The target is the reverse transcriptase zinc-binding domain-containing protein from Solanaceae, possibly a single domain of it.

Target sequence: MYIAAKSQFQKVTWKNLVLGDVTIPRHLFILWLALNQRLATVDRLAKWKIDVPKECVLCTSQKEETLDHLFFECAYARSIWAALVGWLKEKHNVGSWEQELKWLIKRTNNSRPRAQVLTFLFAATIYYTWMERNKRRFQNQCITYAERVREIALQLHIKGQNMSKWKSMLEQLNRYSSGNNV

Starting minibinder: MVTKEDVKLYFDFIDNGDKEEAVEELKKIYNSDSKELQKALAKEFAKYFDEAENNPKMRKLILLMTKVTAEAT

Here is the predicted structure of the unmutated complex.
């Protein structure tokens, strides 16, 4: 009873991450699945008796791929999110999935540009981590976390070309990006 | 014009064995700019994900959609 009530409360509190108009639709699809614990991670595939290598393909830890590992015990995903949060100059140490959701909910409960950008970057982090995991398992393609950070930053600027409210913030980030993006 | 109800119908077609055309329509929905359709797609996917414990056809659908996301850019 208590566990079920806690899970229901957490679902209600994260709805702000998916209600806004700022997230790219493909990113929203993956984010929603992750928030509802419906990504087909290997621990779930194993319960269905689907034989795939258990270990995470994104990092070198040799740990089993679970949602909680991918976000953000995994060094690959953690490095992406930490770089983006640092790019926004947030003083924040990336923690577990639950810790990151709590941190985000408090900072994304409004429609100000910073909250919208933070939501956009989180959704992109979830999407590109999952995308890279799939490409490594099914397509023999490996892209570094640093390249993914650059791609996400580029997507933010492309999105921002149609977001007049973001103009001042993106100009500041653009100046910072040319000095700090790898 | 694709609607939320169409998403449910495409999953029903796959469940009933008419999967090749329905998969292509779901790919188009996944690649669309419609937030409403993406949310509907995710809700149907989650429903079939829950059913996969006892339904091998739903397991195959989940794997198919996972691979489809790897092909999208």
């Amino acid at each position: 009873m208590y566990i079920a009530a806690k899970s229901q409360f957490q679902k209600v509190t994260w709805k702000n991450l998916v209600l806004g108009d700022v997230t790219i639709p493909r990113h929203l699809f993956i984010l929603w699945l992750a928030l509802n614990q419906r990504l087909a991670t290997v621990d779930r595939l194993a319960k269905w008796k689907i034989d795939v290598p258990k270990e995470c393909v994104l990092c070198t830890s040799q740990k089993e791929e679970t949602l909680d590992h991918l976000f953000f015990e995994c060094a690959y995903a953690r490095s992406i999110w930490a770089a983006l949060v640092g790019w926004l100059k947030e003083k924040h140490n990336v923690g577990s999935w639950e810790q990151e959701l709590k941190w985000l909910i408090k900072r994304t409960n409004n429609s100000r540009p910073r909250a919208q950008v933070l939501t956009f970057l989180f959704a992109a982090t979830i999407y590109y981590t999952w995308m890279e995991r799939n490409k490594r398992r099914f397509q023999n393609q490996c892209i570094t976390y640093a390249e993914r950070v650059r791609e996400i930053a580029l997507q933010l600027h492309i999105k921002g070309q149609n977001m007049s409210k973001w103009k001042s913030m993106l100009e500041q980030l653009n100046r910072y990006s040319s000095g700090n993006n790898v | 014009m694709v609607t939320k109800e169409d998403v449910k119908l495409y999953f029903d077609f796959i469940d009933n064995g008419d999967k090749e055309e329905a998969v292509e329509e779901l790919k188009k929905i996944y690649n669309s700019d419609s937030k409403e359709l993406q949310k509907a797609l995710a809700k149907e996917f989650a429903k079939y994900f829950d059913e996969a414990e006892n339904n091998p056809k739903m397991r195959k659908l989940i794997l198919l959609m996972t691979k489809v996301t790897a092909e999208a850019t």

All structures and outcomes here are predictions from a structural model, plausible but unverified by experiment.

The binder's Phe49 rests against the target's Arg38, Leu39, Ala40, Arg44 and Trp48, and its Arg59 also meets that tryptophan. What happens with Phe49→Tyr and Arg59→Lys?

Result: The variant underperforms badly in silico, and the starting design remains the current lead. The model cannot place the binder reliably, and neither change can be singled out.

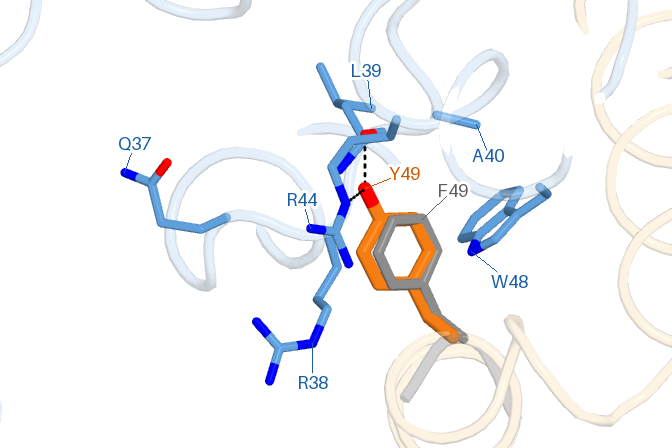
Phe49→Tyr beside target Arg38, Arg44 and Trp48, with the old side chain gray, the new one orange and target residues blue. Only one of the repeated predictions is pictured each time, with dashes for its possible hydrogen bonds; the text follows the consensus of the predictions, so the two can differ.

Binder Tyr30 lies against target Arg26 and Phe29. How does Tyr30→Arg fare together with Phe49→Lys, in the patch around target Trp48?

Result: Affinity is expected to fall sharply, and no dependable binding arrangement emerges. Both changes replace a ring with a positive charge near target arginines, probably trading packing for repulsion.

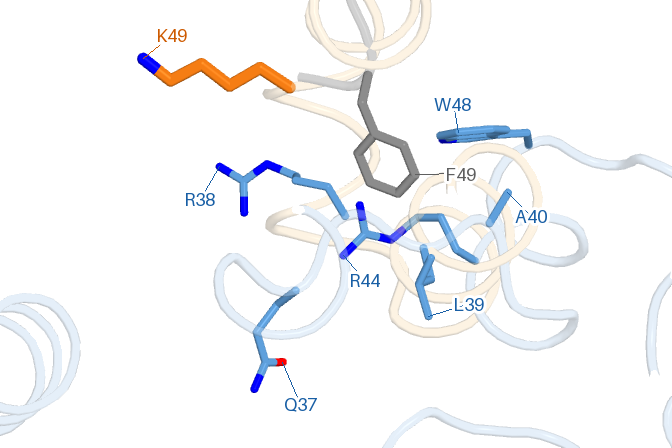
Phe49→Lys near target Arg38, Arg44 and Trp48, with the variant overlaid on the earlier design's pose.

Lys35, in the binder's third helix, hydrogen-bonds to the backbone of target Gly20, forms a salt bridge with Asp21 and touches Leu28. What does Lys35→Leu do?

Result: It outperforms in silico and becomes the current lead. The leucine contacts target Gly20 and Leu28, suggesting that nonpolar packing is worth more here than the lost polar bonds.

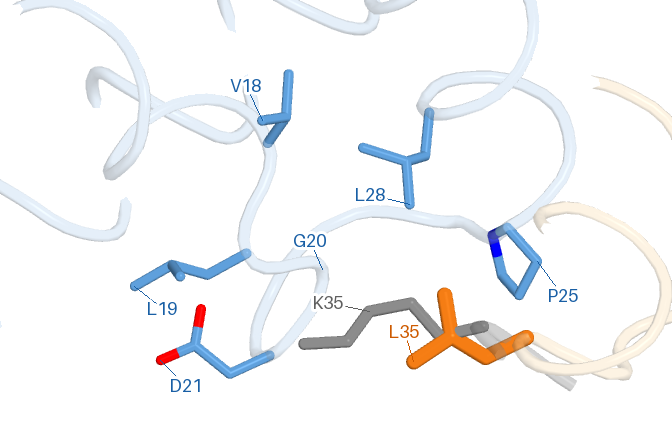
Lys35→Leu with target Gly20, Asp21 and Leu28.

Further along that helix, Ala42 sits against target Phe29 and Trp32. What follows from Ala42→Lys?

Result: The change is expected to reduce affinity. The lysine keeps target Trp32 but loses Phe29, and nearby contacts rearrange. A long, charged side chain seems ill suited to this aromatic spot.

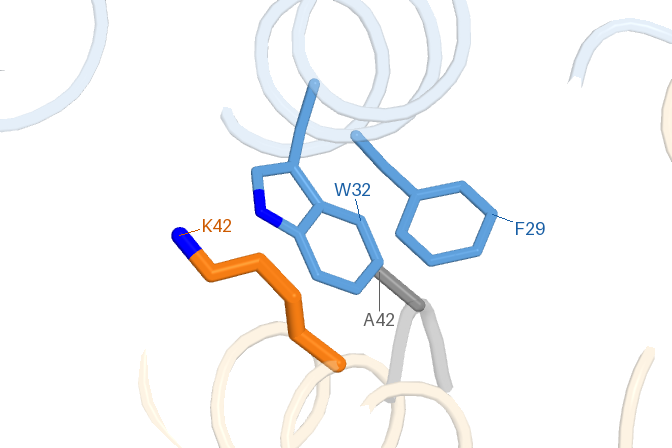
Ala42→Lys with target Phe29 and Trp32.

In the binder's fourth helix, Thr66 touches target Trp130 and makes a backbone hydrogen bond to Asn134. The terminal Thr73 makes one to target Arg26. How do Thr66→Asn and Thr73→Asp compare?

Result: The pair is expected to enhance affinity and is carried forward. Asn66 keeps its backbone bond, adds a hydrogen bond to the backbone of target Ala40 and reaches Phe138. Asp73 forms a salt bridge with target Arg26 and touches Met131. Either change could explain the gain.

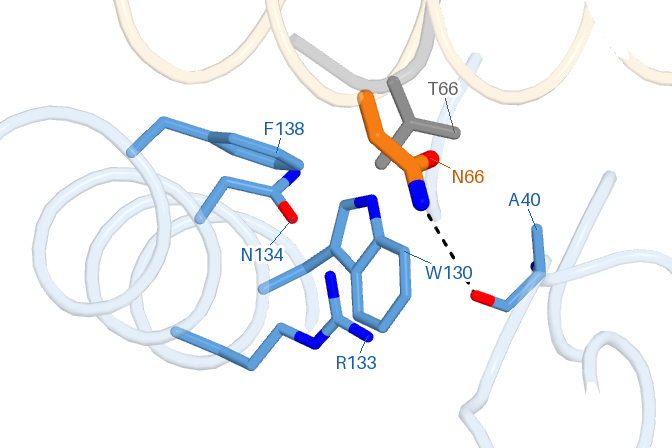
Thr66→Asn with target Ala40, Trp130, Asn134 and Phe138.

Binder Leu35 leans on target Leu28, while binder Thr69 hydrogen-bonds to target Asn134. What comes of Leu35→Glu with Thr69→Ile?

Result: This design underperforms by a wide margin in silico. Glu35 still meets target Leu28, but brings a negative charge near Asp21. Ile69 touches target Trp130 and gives up the hydrogen bond. Both could be costly.

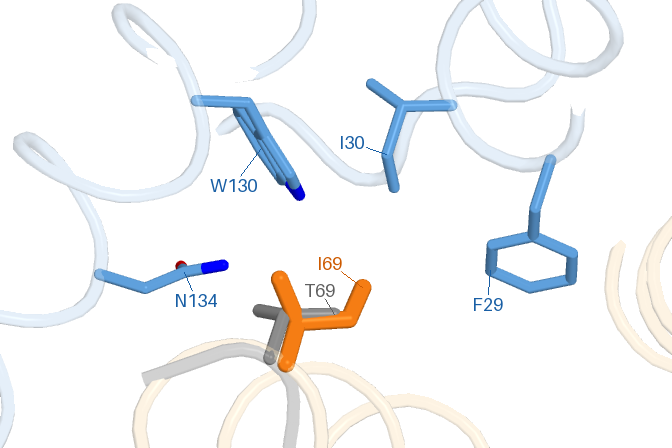
Thr69→Ile with target Phe29, Trp130 and Asn134.

Asn31, in the binder's second helix, hydrogen-bonds to target Arg26, and Arg59, in the fourth, lies against target Trp48. What about Asn31→Glu and Arg59→Leu?

Result: A large loss of affinity is predicted, with no trustworthy placement of the binder. Leucine lacks arginine's ability to set a positive charge against an aromatic ring, though Glu31 may share the blame.

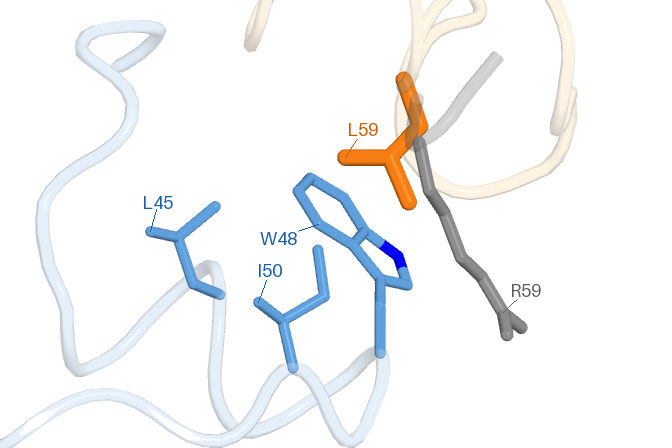
Arg59→Leu with target Leu45, Trp48 and Ile50.

Binder Ala70 contacts target Asn134, Lys135 and Phe138, with a backbone hydrogen bond to Lys135. How does Ala70→Val do alongside Phe49→Tyr, near target Arg44 and Trp48?

Result: The combination underperforms in silico. Tyr49 keeps its neighbours and adds hydrogen bonds to target Arg44 and the Leu39 backbone. Val70 loses the backbone bond and target Phe138, while binder Asn66 lets go of target Ala40. The branched valine may crowd this end of the helix.

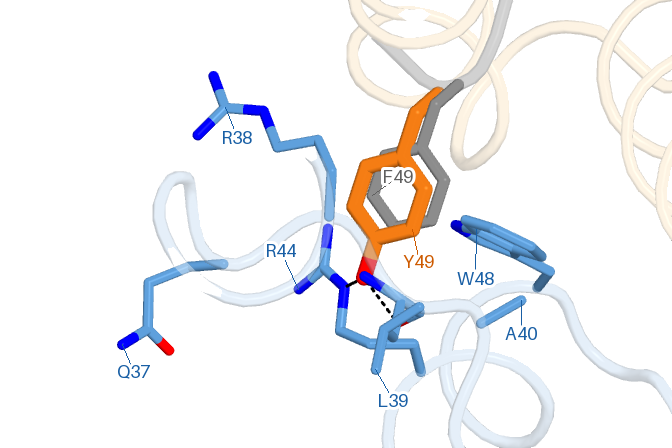
Phe49→Tyr with target Leu39, Arg44 and Trp48.

Binder Leu63 touches target Leu45 and Ile50, and binder Asn31 still bonds to target Arg26. Where do Asn31→Gln and Leu63→Phe take the design?

Result: Together they are expected to reduce affinity. Phe63 additionally reaches target Val52 and Phe138, but Gln31 makes no lasting contact. The lost hydrogen bond or the bulkier ring may outweigh the extra packing.

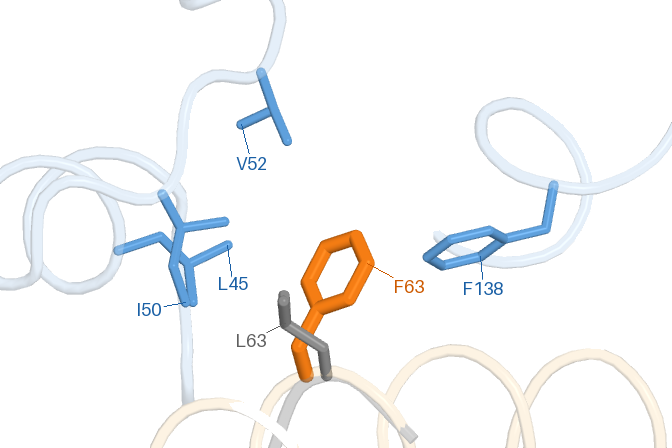
Leu63→Phe with target Leu45, Ile50, Val52 and Phe138.

Binder Tyr30 meets target Arg26 and Phe29, Gln38 meets target Pro25 and Arg26, Phe45 meets target Leu33, and Thr69 bonds to target Asn134. What is the joint effect of Tyr30→Trp, Gln38→Met, Phe45→Tyr and Thr69→His?

Result: The variant outperforms in silico and takes over as the current lead. Trp30 extends to target Ile30 and Tyr127, hydrogen-bonding to the latter. Met38, Tyr45 and His69 all gain contact with target Phe29, and His69 also meets Met131. Enclosing that ring more fully probably helps, although no single change can take the credit.

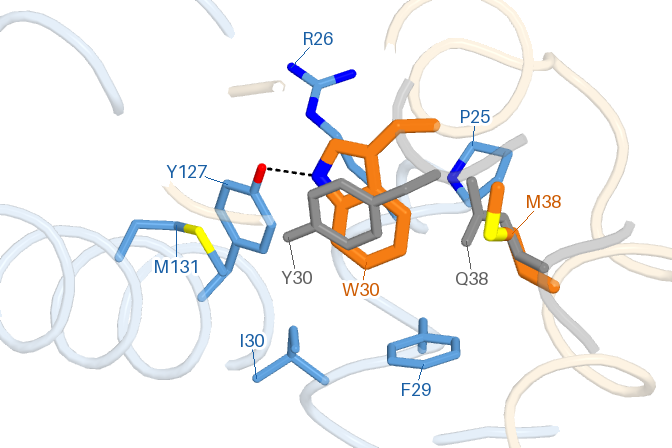
Tyr30→Trp and Gln38→Met with target Pro25, Arg26, Phe29 and Tyr127.

Binder Ala42 faces target Phe29 and Trp32, and binder Arg59 now both touches target Trp48 and hydrogen-bonds to its backbone. How does the design respond to Ala42→Val and Arg59→Asn?

Result: Predicted affinity drops steeply. Both new residues keep those partners, but the binder shifts, and its Trp30 and Asn31 lose their hydrogen bonds to the target. Extra bulk at 42 or shorter reach at 59 could displace it.

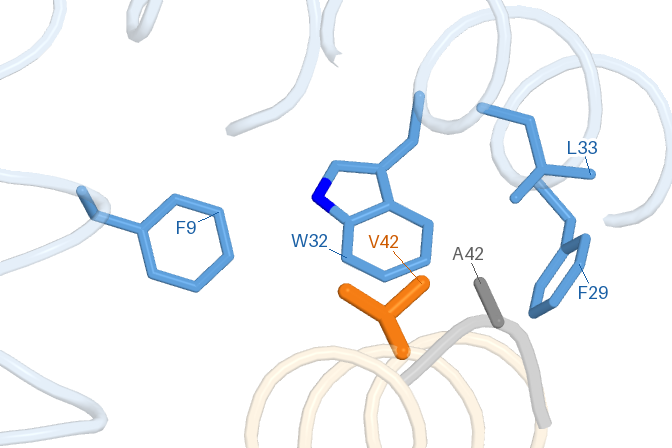
Ala42→Val with target Phe29, Trp32 and Leu33.

Binder Ala70 sits against target Asn134 and Lys135. What does Ala70→Glu bring?

Result: It underperforms severely in silico. The glutamate contacts target Phe138 and Gln139 instead, hydrogen-bonding to Gln139, while the bond between binder Trp30 and target Tyr127 disappears. As with valine, a side chain larger than alanine appears to disturb the fit.

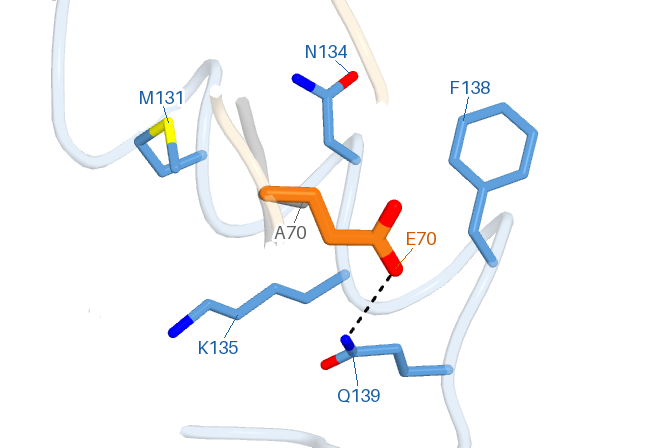
Ala70→Glu with target Asn134, Lys135, Phe138 and Gln139.

Neither Glu44 in the binder's third helix nor Ala72 in its fourth contacts the target consistently. What happens with Glu44→Arg and Ala72→Val?

Result: These changes are expected to enhance affinity, and both join the current lead. Neither new residue holds on to the target. Elsewhere, binder Trp30 gains target Met131, binder Leu63 gains target Phe138 and a few contacts lapse, but none of this clearly explains the improvement.

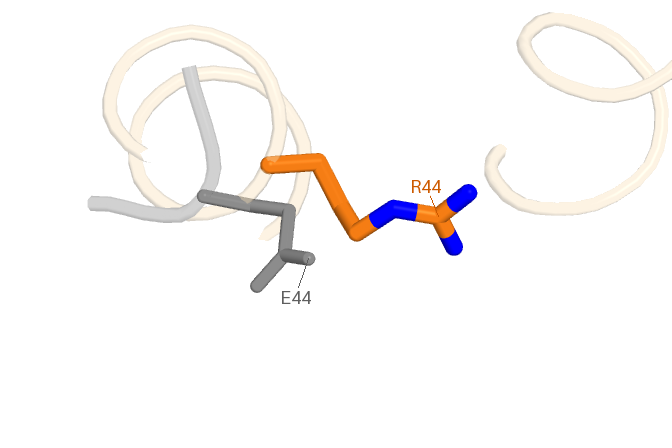
Glu44→Arg, with no target residue close enough to be drawn.

Binder Arg59 lies along target Trp48 and bonds to its backbone. What is the effect of Arg59→Glu alone?

Result: The charge reversal underperforms in silico. Glu59 touches target Trp48 and Ile50 but cannot donate the hydrogen bond. Since every variant replacing Arg59 has fared worse, its length, flat charged tip and bonding probably matter together.

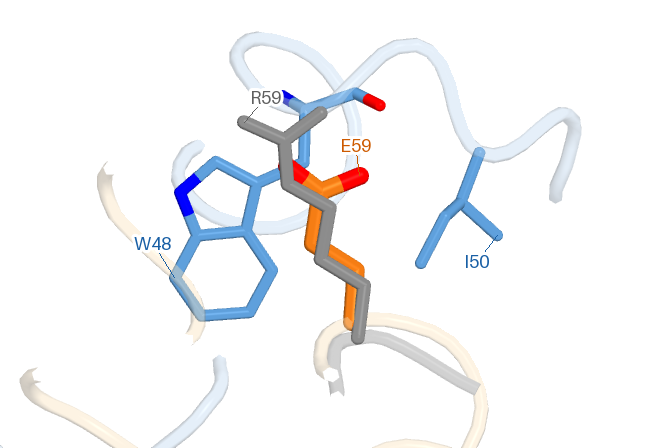
Arg59→Glu with target Trp48 and Ile50.

Binder Phe49 still occupies the patch formed by target Arg38, Leu39, Ala40, Arg44 and Trp48. How does Phe49→Tyr fare by itself?

Result: It performs about equally in silico and is not adopted. The ring keeps its contacts and adds a hydrogen bond to target Arg44, with no evident benefit. This points to Lys59 and Val70 as the likelier problems in the earlier tyrosine rounds, although those began from different designs.

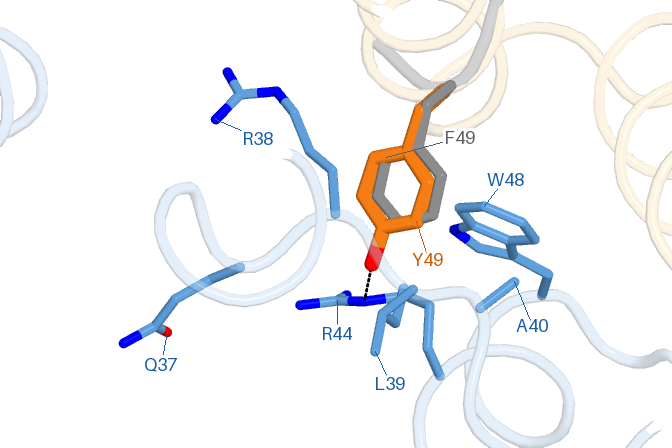
Phe49→Tyr with target Arg38, Arg44 and Trp48.

With binder Ala42 against target Phe29 and Trp32, and binder Arg59 against target Trp48, what do Ala42→Lys and Arg59→Lys produce?

Result: Lower affinity is expected. Lys42 meets both rings, and Lys59 keeps the backbone bond but rests on target Ile50 instead of Trp48. Binder Phe49 loses target Leu39 and Ala40. Lys42 already did harm alone, so the cost of Lys59 is uncertain.

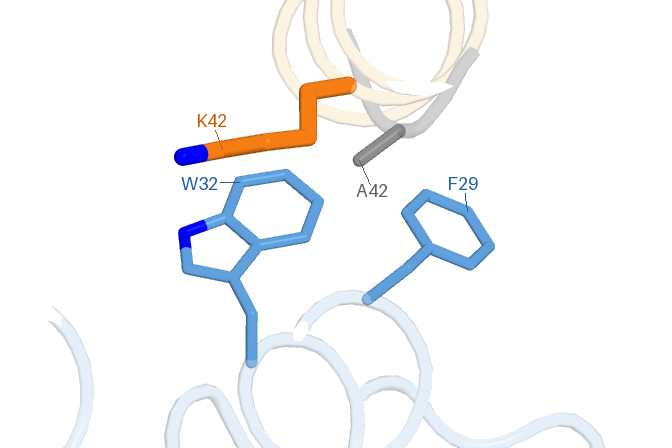
Ala42→Lys with target Phe29 and Trp32.

Ala46, in the binder's third helix, only grazes target Arg38. What does Ala46→Phe do?

Result: Predicted affinity is essentially unchanged, and the alanine stays. The ring reaches target Trp32, Leu33, Asn36 and Arg38, but binder Trp30 and Asp73 lose their hydrogen bonds to target Tyr127. The gains and losses may cancel.

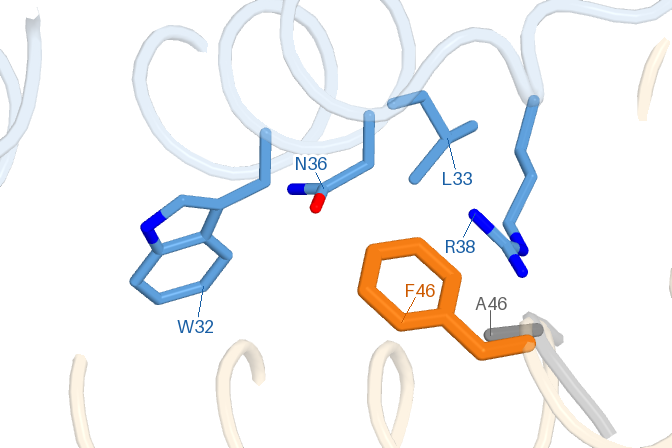
Ala46→Phe with target Trp32, Leu33, Asn36 and Arg38.

Asp33, in a binder loop, brushes target Pro25. How does Asp33→Thr compare?

Result: The two are about level in silico, so the current lead stands. Threonine makes the same glancing contact, suggesting that this position contributes little.

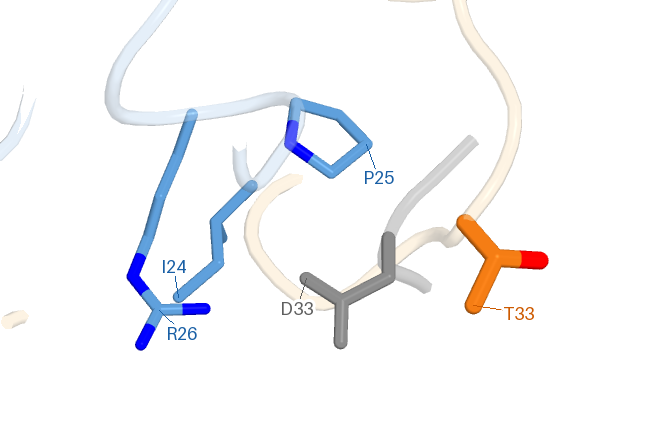
Asp33→Thr with target Ile24, Pro25 and Arg26.

The best design overall carries Tyr30→Trp, Lys35→Leu, Gln38→Met, Glu44→Arg, Phe45→Tyr, Thr66→Asn, Thr69→His, Ala72→Val and Thr73→Asp. It far outperforms the starting design in silico, and its interface is modelled with confidence.

Final minibinder: MVTKEDVKLYFDFIDNGDKEEAVEELKKIWNSDSLELMKALAKRYAKYFDEAENNPKMRKLILLMNKVHAEVD

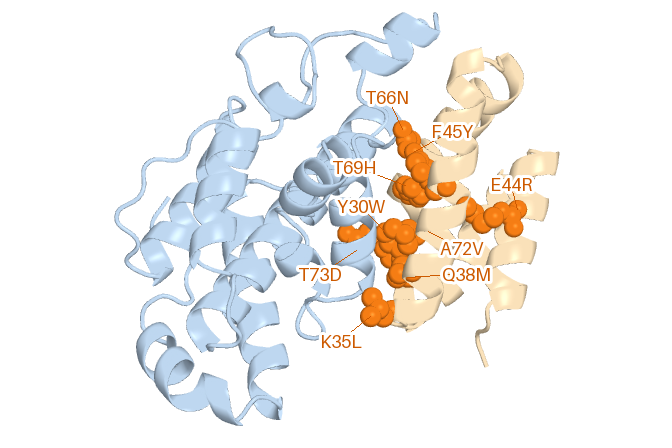
The final complex, with the target pale blue, the binder pale orange and side chains that differ from the start as orange spheres.

The predictions favor surrounding target Phe29 with aromatic and nonpolar side chains, here binder Trp30, Met38, Leu41, Tyr45 and His69, with Trp30 also bonding to target Tyr127. They favor leucine at binder position 35, against target Leu28. Around target Trp48, they favor phenylalanine or tyrosine at binder position 49 and arginine at 59, supported by Ala52 and Ile62. Binder Leu63 and Lys67 cover target Phe138, while acidic binder residues pair with the target's positive charges, Asp50 with Arg38 and, in the final model, Asp73 with Lys135.

The predictions also favor keeping binder positions 42 and 70 as small as alanine. They argue against replacing Arg59 and, less certainly because those changes came in pairs, against charges at binder positions 30 and 49 or glutamate at 35. Extra contacts alone, as with Phe46 or Tyr49, bring no predicted gain.